The target is a nitroreductase domain-containing protein from an unclassified Chloroflexota bacterium, possibly just one domain of it: MDAYKAIVTKRDTRAYTNQPIPDEMLQRILQAGRMAGSSKNTQPVRLVVIRDREWLKEVAECGKFSQPLLGAQVGIAVCCAPDGSDFDAGRAAQNMMVAAWNEGIATCPTSVHDQPCIIEKLGLPRGGEDPVTGRKGWRVVVIIALGYPEPSVPMSMGRERMRIDDYVHWERWVGR

The starting binder is a nanobody of 112 residues: EVQLVESGGGLVQAGGSLRLSCVASGIDLDQRPMAWYRQPPGNERDWVATISRWGTNYADSVKGRFTVSRDNAKNTLYLQMNSLEPEDTATYYCWDVLLRIWGQGTLVTVSS

The two are predicted to dock like this:
Amino acid sequence: MDAYKAIVTKRDTRAYTNQPIPDEMLQRILQAGRMAGSSKNTQPVRLVVIRDREWLKEVAECGKFSQPLLGAQVGIAVCCAPDGSDFDAGRAAQNMMVAAWNEGIATCPTSVHDQPCIIEKLGLPRGGEDPVTGRKGWRVVVIIALGYPEPSVPMSMGRERMRIDDYVHWERWVGR
Amino acid sequence: EVQLVESGGGLVQAGGSLRLSCVASGIDLDQRPMAWYRQPPGNERDWVATISRWGTNYADSVKGRFTVSRDNAKNTLYLQMNSLEPEDTATYYCWDVLLRIWGQGTLVTVSS
């Protein structure tokens, strides 16, 4: 699949089969995340890859909207350093989701609402408050659920995309 | 137009073998992720096997008995089924993972 088609056709998918993800395919997905650019090339992102299904279910307890993790084959926690940007984490996460989609692997990003819970469960490093951002340690920005899509569950069409003319503002914010 | 056409189903005695075929048109099967599913009578479709450029995977219930393969020259996906059991009775479907398209299915009946 060409890069543009993978990007514009990717959909979040929340239901998966029990098919295992091949090791080489997972490594390719992780490589896509690792190669994401970061501010000043500081590389503030780290990944915690969760393949143990029972452990993944326990980790999912740290989030209110983490249901996709309960059926996932793999969870990838996208962790960020105290001085790191959520934008850098987002670049890594989106790279991995598009790379997975290109291979037929479905993904869904899930929110973490209980940082103390997830920090303790995953054993993220403690301390080292950043004086610029005020953050007190490493955090989990998102957990990506991964698996082959369940064929019996239709892909959500989602809401219709905003018109390009309404989405793009030239030179300044214009109108509504 | 993309089409997937399964064939090779039929009646076979327990312990027997069958080879299913799925002929594709409108797409090239080379390195493409493809799967076999089956639907036992009165049940949901169950995953059987997947083939991709990264290798093959099988459901636990068929491991060691079933083999998925493809012939790129004939644009055909195969499922070799050995040591068949009555529990293998189902309609077997070819599935294109990327387009999410089913074939029409082929019925396999395994008698005791």

The site combines the target's helical residues E24, M25, R28 and W101 to E103 with loop residues including Q19, P20, P22, G104 and much of Y148 to M155. Numbering runs sequentially along each chain, without an antibody scheme. All structures and binding effects here are computed, and none is measured at the bench. Each round is compared with the parent sequence, the best design so far, which only an improvement replaces.

## Round 1: R100Q

What happens when CDR3 loses a positive charge through R100Q? The mutation is predicted to be strongly deleterious. The arginine lies against target P149 and M155, and with glutamine the model finds no reliable binding arrangement. The shorter, neutral side chain may hold this loop poorly.

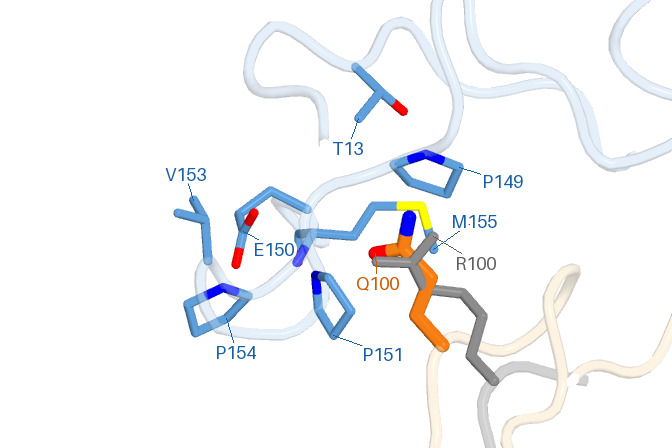
R100Q near target P149 and M155, with the old side chain gray, the new one orange and target residues blue. In every panel, a dashed line is a polar contact in that particular model; some don't hold up in repeat predictions, and the text doesn't count them.

## Round 2: N57D+V97L

How do two conservative changes, N57D+V97L, fare? The variant is predicted to bind more weakly. In the parent sequence, CDR2's N57 touches target P20, while CDR3's V97 meets target G104 and Y148. The variant cannot be placed with confidence, so the cause could be the added charge, leucine's different branching, or both.

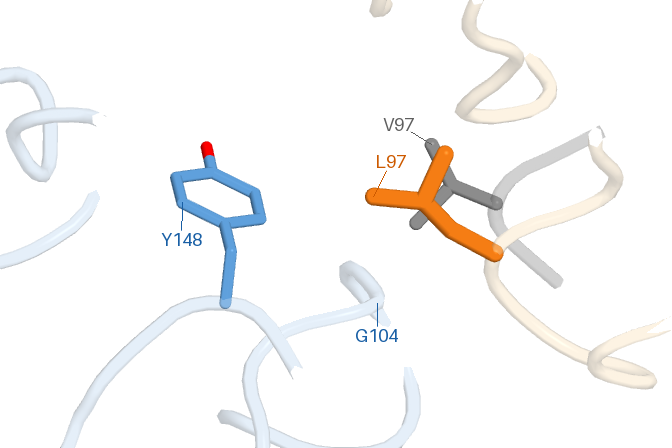
V97L beside target G104 and Y148.

## Round 3: W54I+R100Q

What should we expect from W54I+R100Q? Much weaker binding is predicted. W54 in CDR2 spreads across target P22, E24, M25, R28 and E103, hydrogen bonding to the last. No dependable pose emerges for the variant. Since R100Q is costly alone, the pair says little about isoleucine.

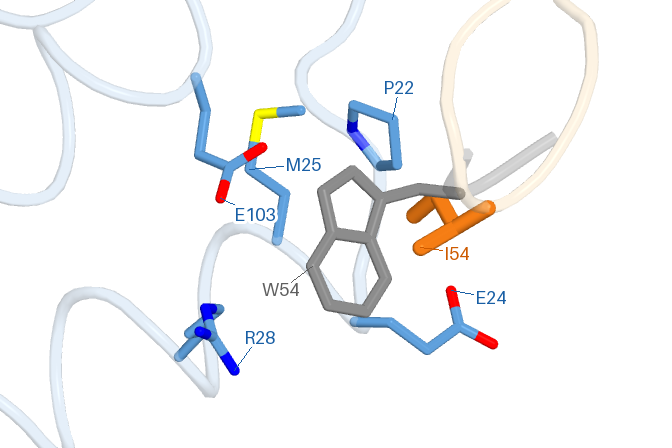
W54I laid onto the parent's pose, among target P22, E24, M25, R28 and E103.

## Round 4: W54I+L98Q

And if the pairing is W54I+L98Q? This is predicted to be beneficial, and it becomes the parent sequence. L98 in CDR3 only grazes the target, whereas Q98 rests against target M1 and W101 and hydrogen bonds to the backbone of W101 and N102. The binder's I54 keeps a smaller footprint, on target E24 and M25, and its N57 gains a bond to the target's P20 backbone. Glutamine's amide plausibly suits the exposed backbone, though neither mutation is tested alone.

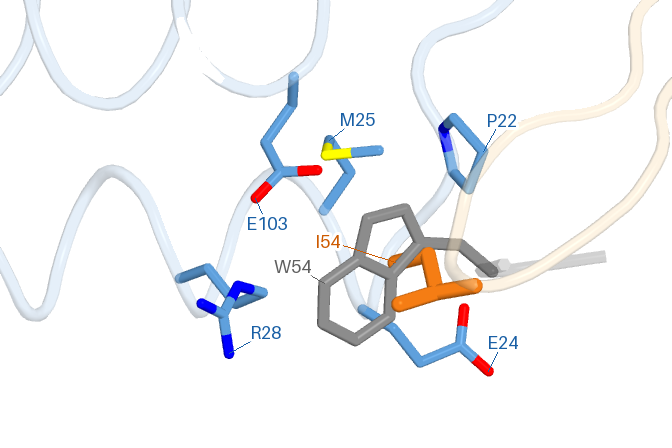
W54I with target P22, E24, M25, R28 and E103.

## Round 5: P33N+Q98Y

Where does P33N+Q98Y take this new parent? It is predicted to bind far more weakly. P33 in CDR1 sits against target E103 and G104, next to the backbone that Q98 bonds. Asparagine may loosen CDR1, and tyrosine may be too bulky to replace an amide, but there is no trustworthy pose to confirm either idea.

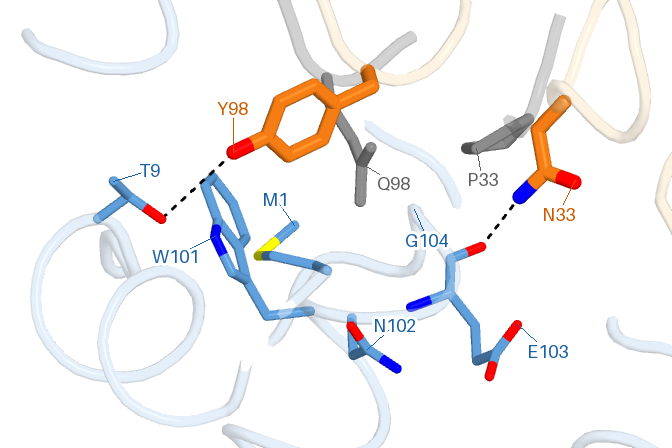
P33N+Q98Y near target M1 and W101 to G104.

## Round 6: Q98H+R100Q

What comes of exchanging polar side chains in Q98H+R100Q? The pair is predicted to be deleterious. H98 keeps the backbone bond to target W101 but loses that to N102. In the current parent, R100 bonds to the backbone of target E150, P151 and V153, whereas Q100 bonds to that of M155 instead. Both mutations appear to weaken the hold on target backbone.

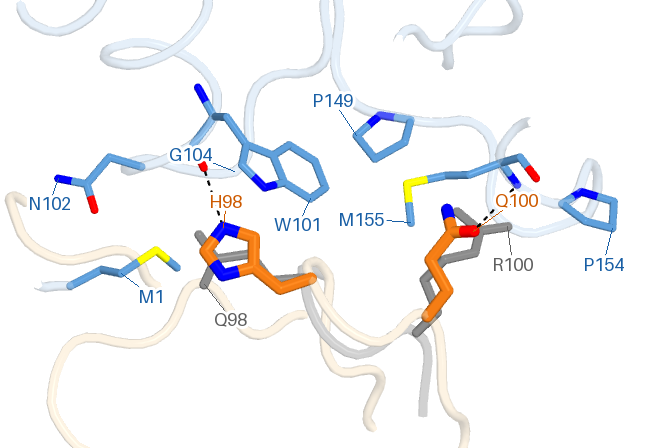
Q98H+R100Q with target W101, N102, P149 and M155.

## Round 7: D28T+Q31G

Does D28T+Q31G, in CDR1, make a difference? The variant is predicted to bind more tightly, and both mutations are carried forward. Neither position steadily touches the target before or after, although the binder's I54 gains contact with target R28. Direct contacts leave the result unexplained; altered loop shape or charge is one possibility.

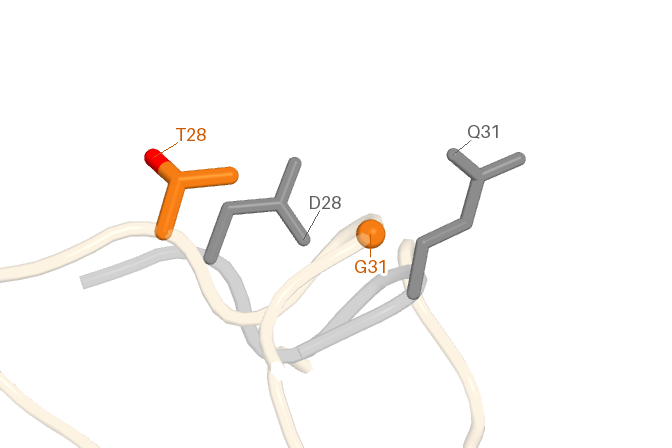
D28T+Q31G, with no target residue close enough to draw.

## Round 8: V97A+R100I

How does CDR3 respond to V97A+R100I? The predicted effect is strongly deleterious, with no convincing placement of the binder. Alanine offers less surface than valine to target G104 and P149, and isoleucine's side chain cannot donate arginine's hydrogen bonds to the target loop. Either loss could matter.

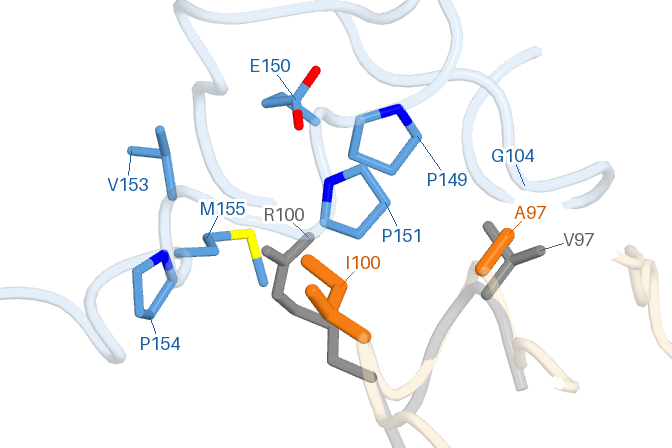
V97A+R100I beside target G104, P149, E150, P151, V153 and M155.

## Round 9: P33L

What if P33L puts leucine in CDR1? Binding is predicted to be much weaker. Proline fits compactly against target E103 and G104 and restrains its own backbone. Leucine is larger and more flexible, which may spoil that fit, although its contacts cannot be modelled reliably.

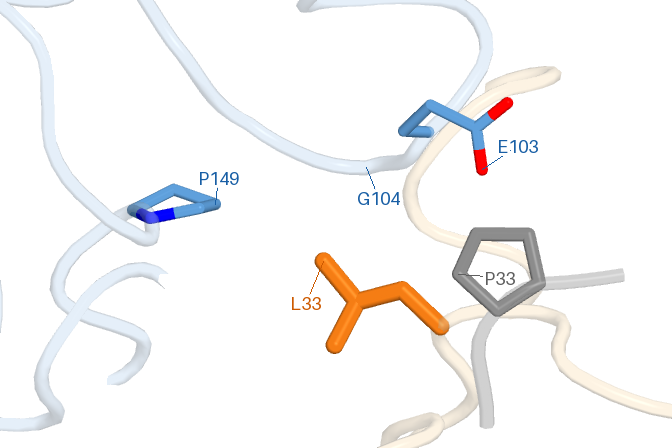
P33L near target E103, G104 and P149.

## Round 10: I54L+Q98H

Which way does I54L+Q98H move the design? It is predicted to be deleterious. L54 trades target E24 for E103 while keeping M25 and R28, and the binder's S52 gains a bond to target E103. However, H98 loses target M1 and the N102 backbone bond, and R100 loses its bond to target P151. The missing N102 bond echoes round 6, suggesting that glutamine fits better than histidine.

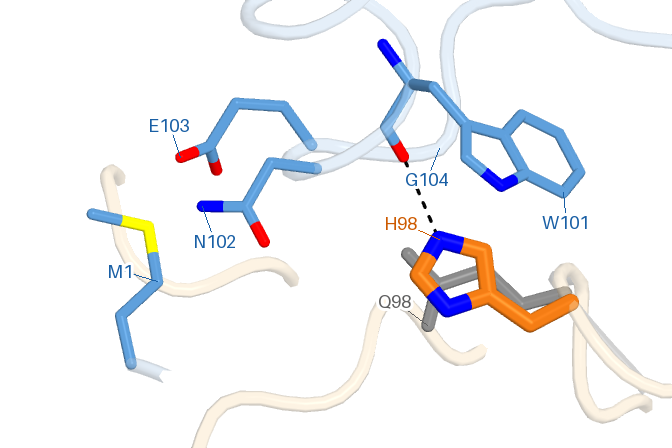
Q98H with target M1 and W101 to G104.

## Round 11: R53I+N57Q

What does R53I+N57Q do in CDR2? This variant is predicted to bind far more weakly. R53 forms a salt bridge with target E103, despite lying near the positive target R28. I53 removes both charge interactions and simply touches E103. Q57 keeps the backbone bond to target P20 and adds a bond to Q19, while framework W47 loses target P20. The lost salt bridge is a likely cause, though it is not isolated.

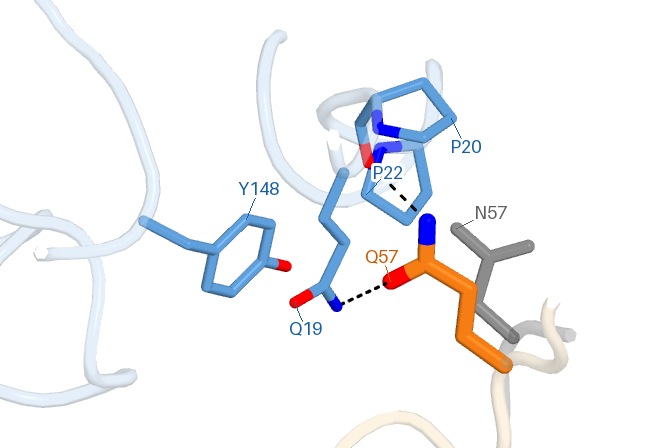
N57Q among target Q19, P20, P22 and Y148.

## Round 12: P33H+I54F

Suppose P33H+I54F brings in aromatic rings: what follows? The combination is predicted to be strongly deleterious. H33 meets target Y148 instead of E103 and G104, and F54 touches target E24 and M25 but not R28. The binder shifts, perhaps to accommodate the rings. Its Y37 gains bonds to target T17 and Q19, but N57 loses its bond to target P20, and W95 and V97 part from target P151 and P149, respectively.

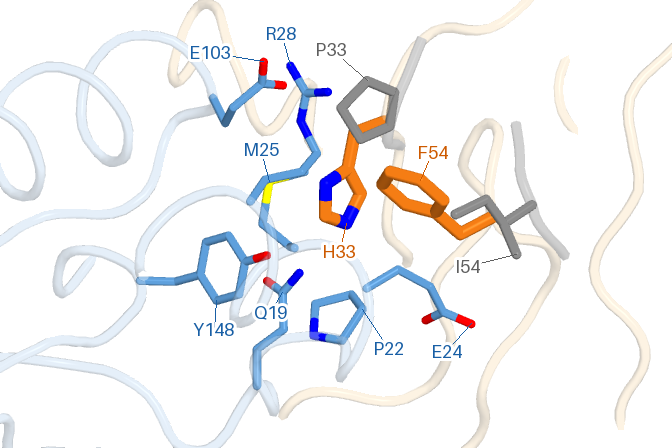
P33H+I54F, with the old binder laid onto the new pose, near target E24, M25, R28, E103 and Y148.

## Round 13: I54K

How is a positive charge received in I54K? Far weaker binding is predicted, and the pose is uncertain. Isoleucine lies on target E24, M25 and R28. Lysine could in principle pair with E24, but repulsion from R28 and the cost of burying a charge against M25 may outweigh that.

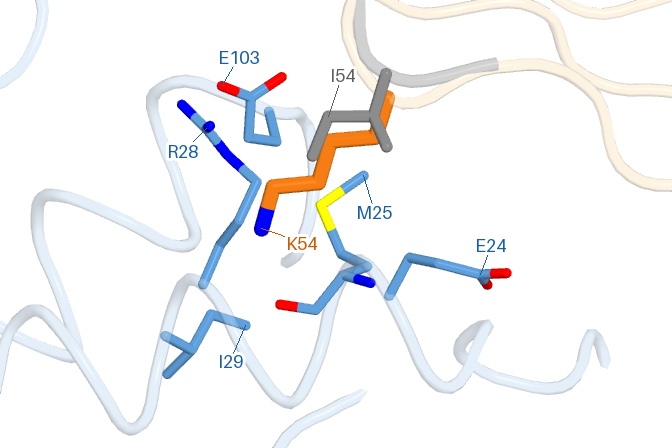
I54K laid onto the parent's pose, beside target E24, M25, R28 and E103.

## Round 14: V97T+R100M

What about the roughly shape-preserving V97T+R100M? It is predicted to be highly deleterious. T97 still touches target G104 and P149, though it brings a hydroxyl to a largely nonpolar contact. M100 retains target M155 but loses arginine's backbone bonds, suggesting that a long side chain alone is insufficient.

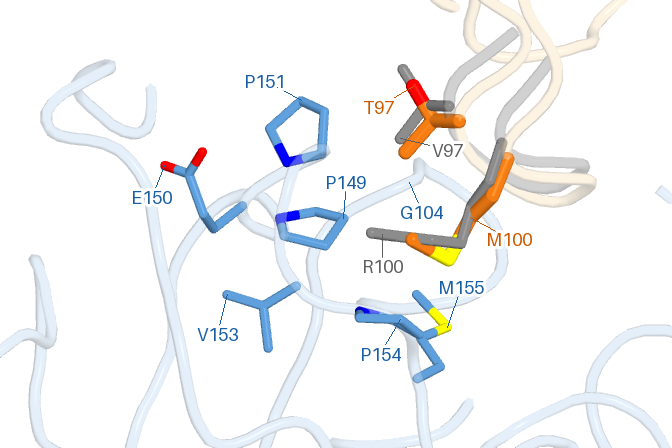
V97T+R100M with target G104, P149, E150, P151, V153 and M155.

## Round 15: S52N+R53P

How do the neighbouring CDR2 mutations S52N+R53P play out? The binder is predicted to bind much more weakly. S52 only brushes target M25, while R53 supplies the salt bridge to target E103. Proline removes that charge and may distort the loop, but without a credible pose, asparagine's share remains unknown.

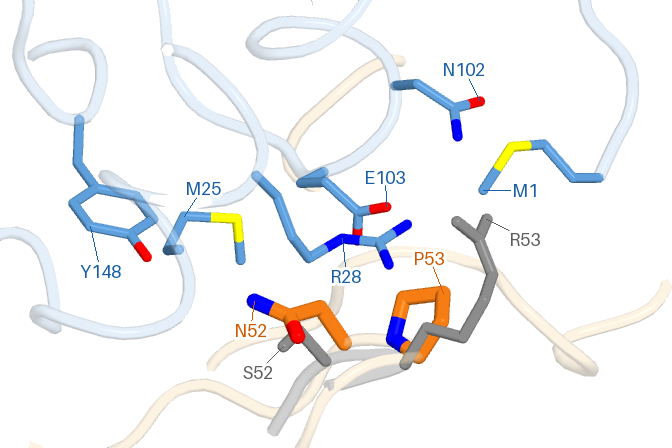
S52N+R53P near target M25, R28 and E103.

## Round 16: R100N

What does a small amide do in R100N? This mutation is predicted to be strongly deleterious. Asparagine still touches target M155, but the bonds to the E150, P151 and V153 backbone disappear. As a single change, it supports the inference that arginine's reach and hydrogen bond donors matter here.

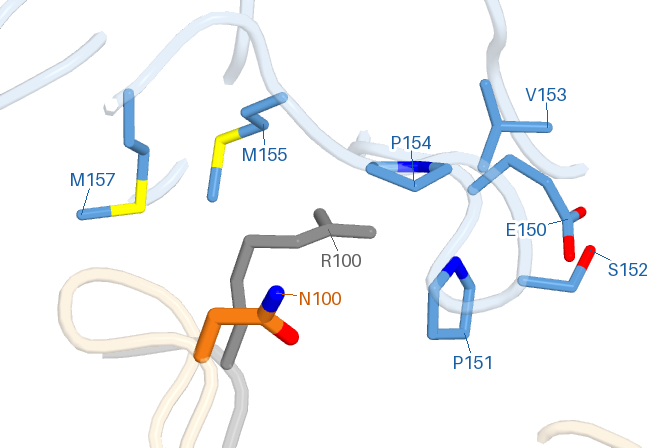
R100N beside target E150, P151, V153 and M155.

## Round 17: I54P+R100W

What is the effect of the rings in I54P+R100W? The prediction is for much weaker binding. P54 keeps target M25 and R28 but loses E24. W100 covers target P149, E150, P151 and M155 without arginine's backbone bonds. Broad contact seems a poor substitute for those bonds, although proline may contribute to the loss.

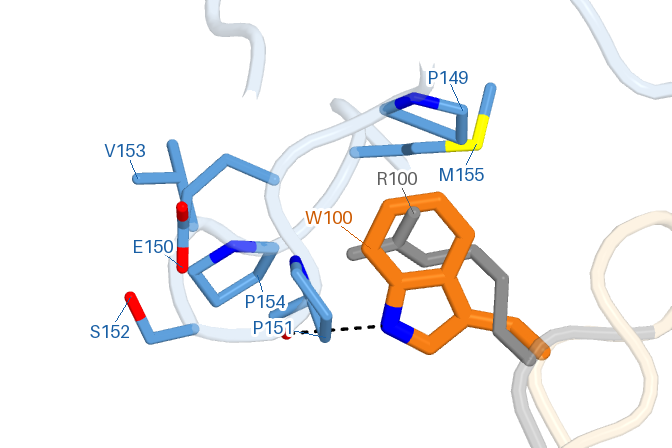
R100W along target P149 to M155.

## Round 18: V97I

Does one extra carbon, in V97I, change anything? The mutation is predicted to be beneficial and joins the parent sequence. Isoleucine touches the same target residues as valine, G104 and P149. It may fill the space more fully while keeping valine's branching and nonpolar character, a combination that leucine, alanine and threonine lack, though each of those comes with another mutation.

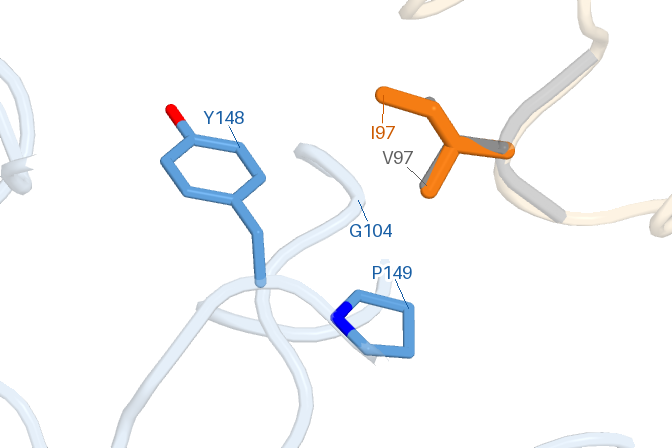
V97I with target G104, Y148 and P149.

## What the predictions favor

The best design carries D28T+Q31G+W54I+V97I+L98Q and is predicted to bind far more tightly than the start, with moderate confidence in its modelled interface. Its sequence is: EVQLVESGGGLVQAGGSLRLSCVASGITLDGRPMAWYRQPPGNERDWVATISRIGTNYADSVKGRFTVSRDNAKNTLYLQMNSLEPEDTATYYCWDIQLRIWGQGTLVTVSS

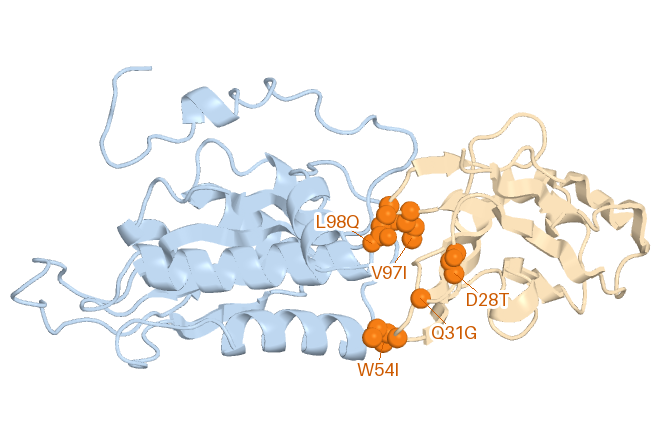
The final complex, with the target pale blue, the binder pale orange and the mutated side chains as orange spheres.

The predictions favor a binder that hydrogen bonds to this target's exposed backbone: arginine at 100 for E150, P151 and V153, glutamine at 98 for W101 and N102, and asparagine at 57 for P20. They also favor compact nonpolar side chains: proline at 33 against target E103 and G104, isoleucine at 54 across the helix bearing M25, and isoleucine at 97 against G104 and P149. Arginine at 53 pairs with target E103. The binder's Y37, W95 and W102 surround target P151, and its W47 and T50 meet target Q19, though no round varies them.

Above all, the predictions argue against replacing the binder's R100 or P33, or placing lysine at 54. Paired mutations also caution against removing the charge at 53 or putting an aromatic ring at 98.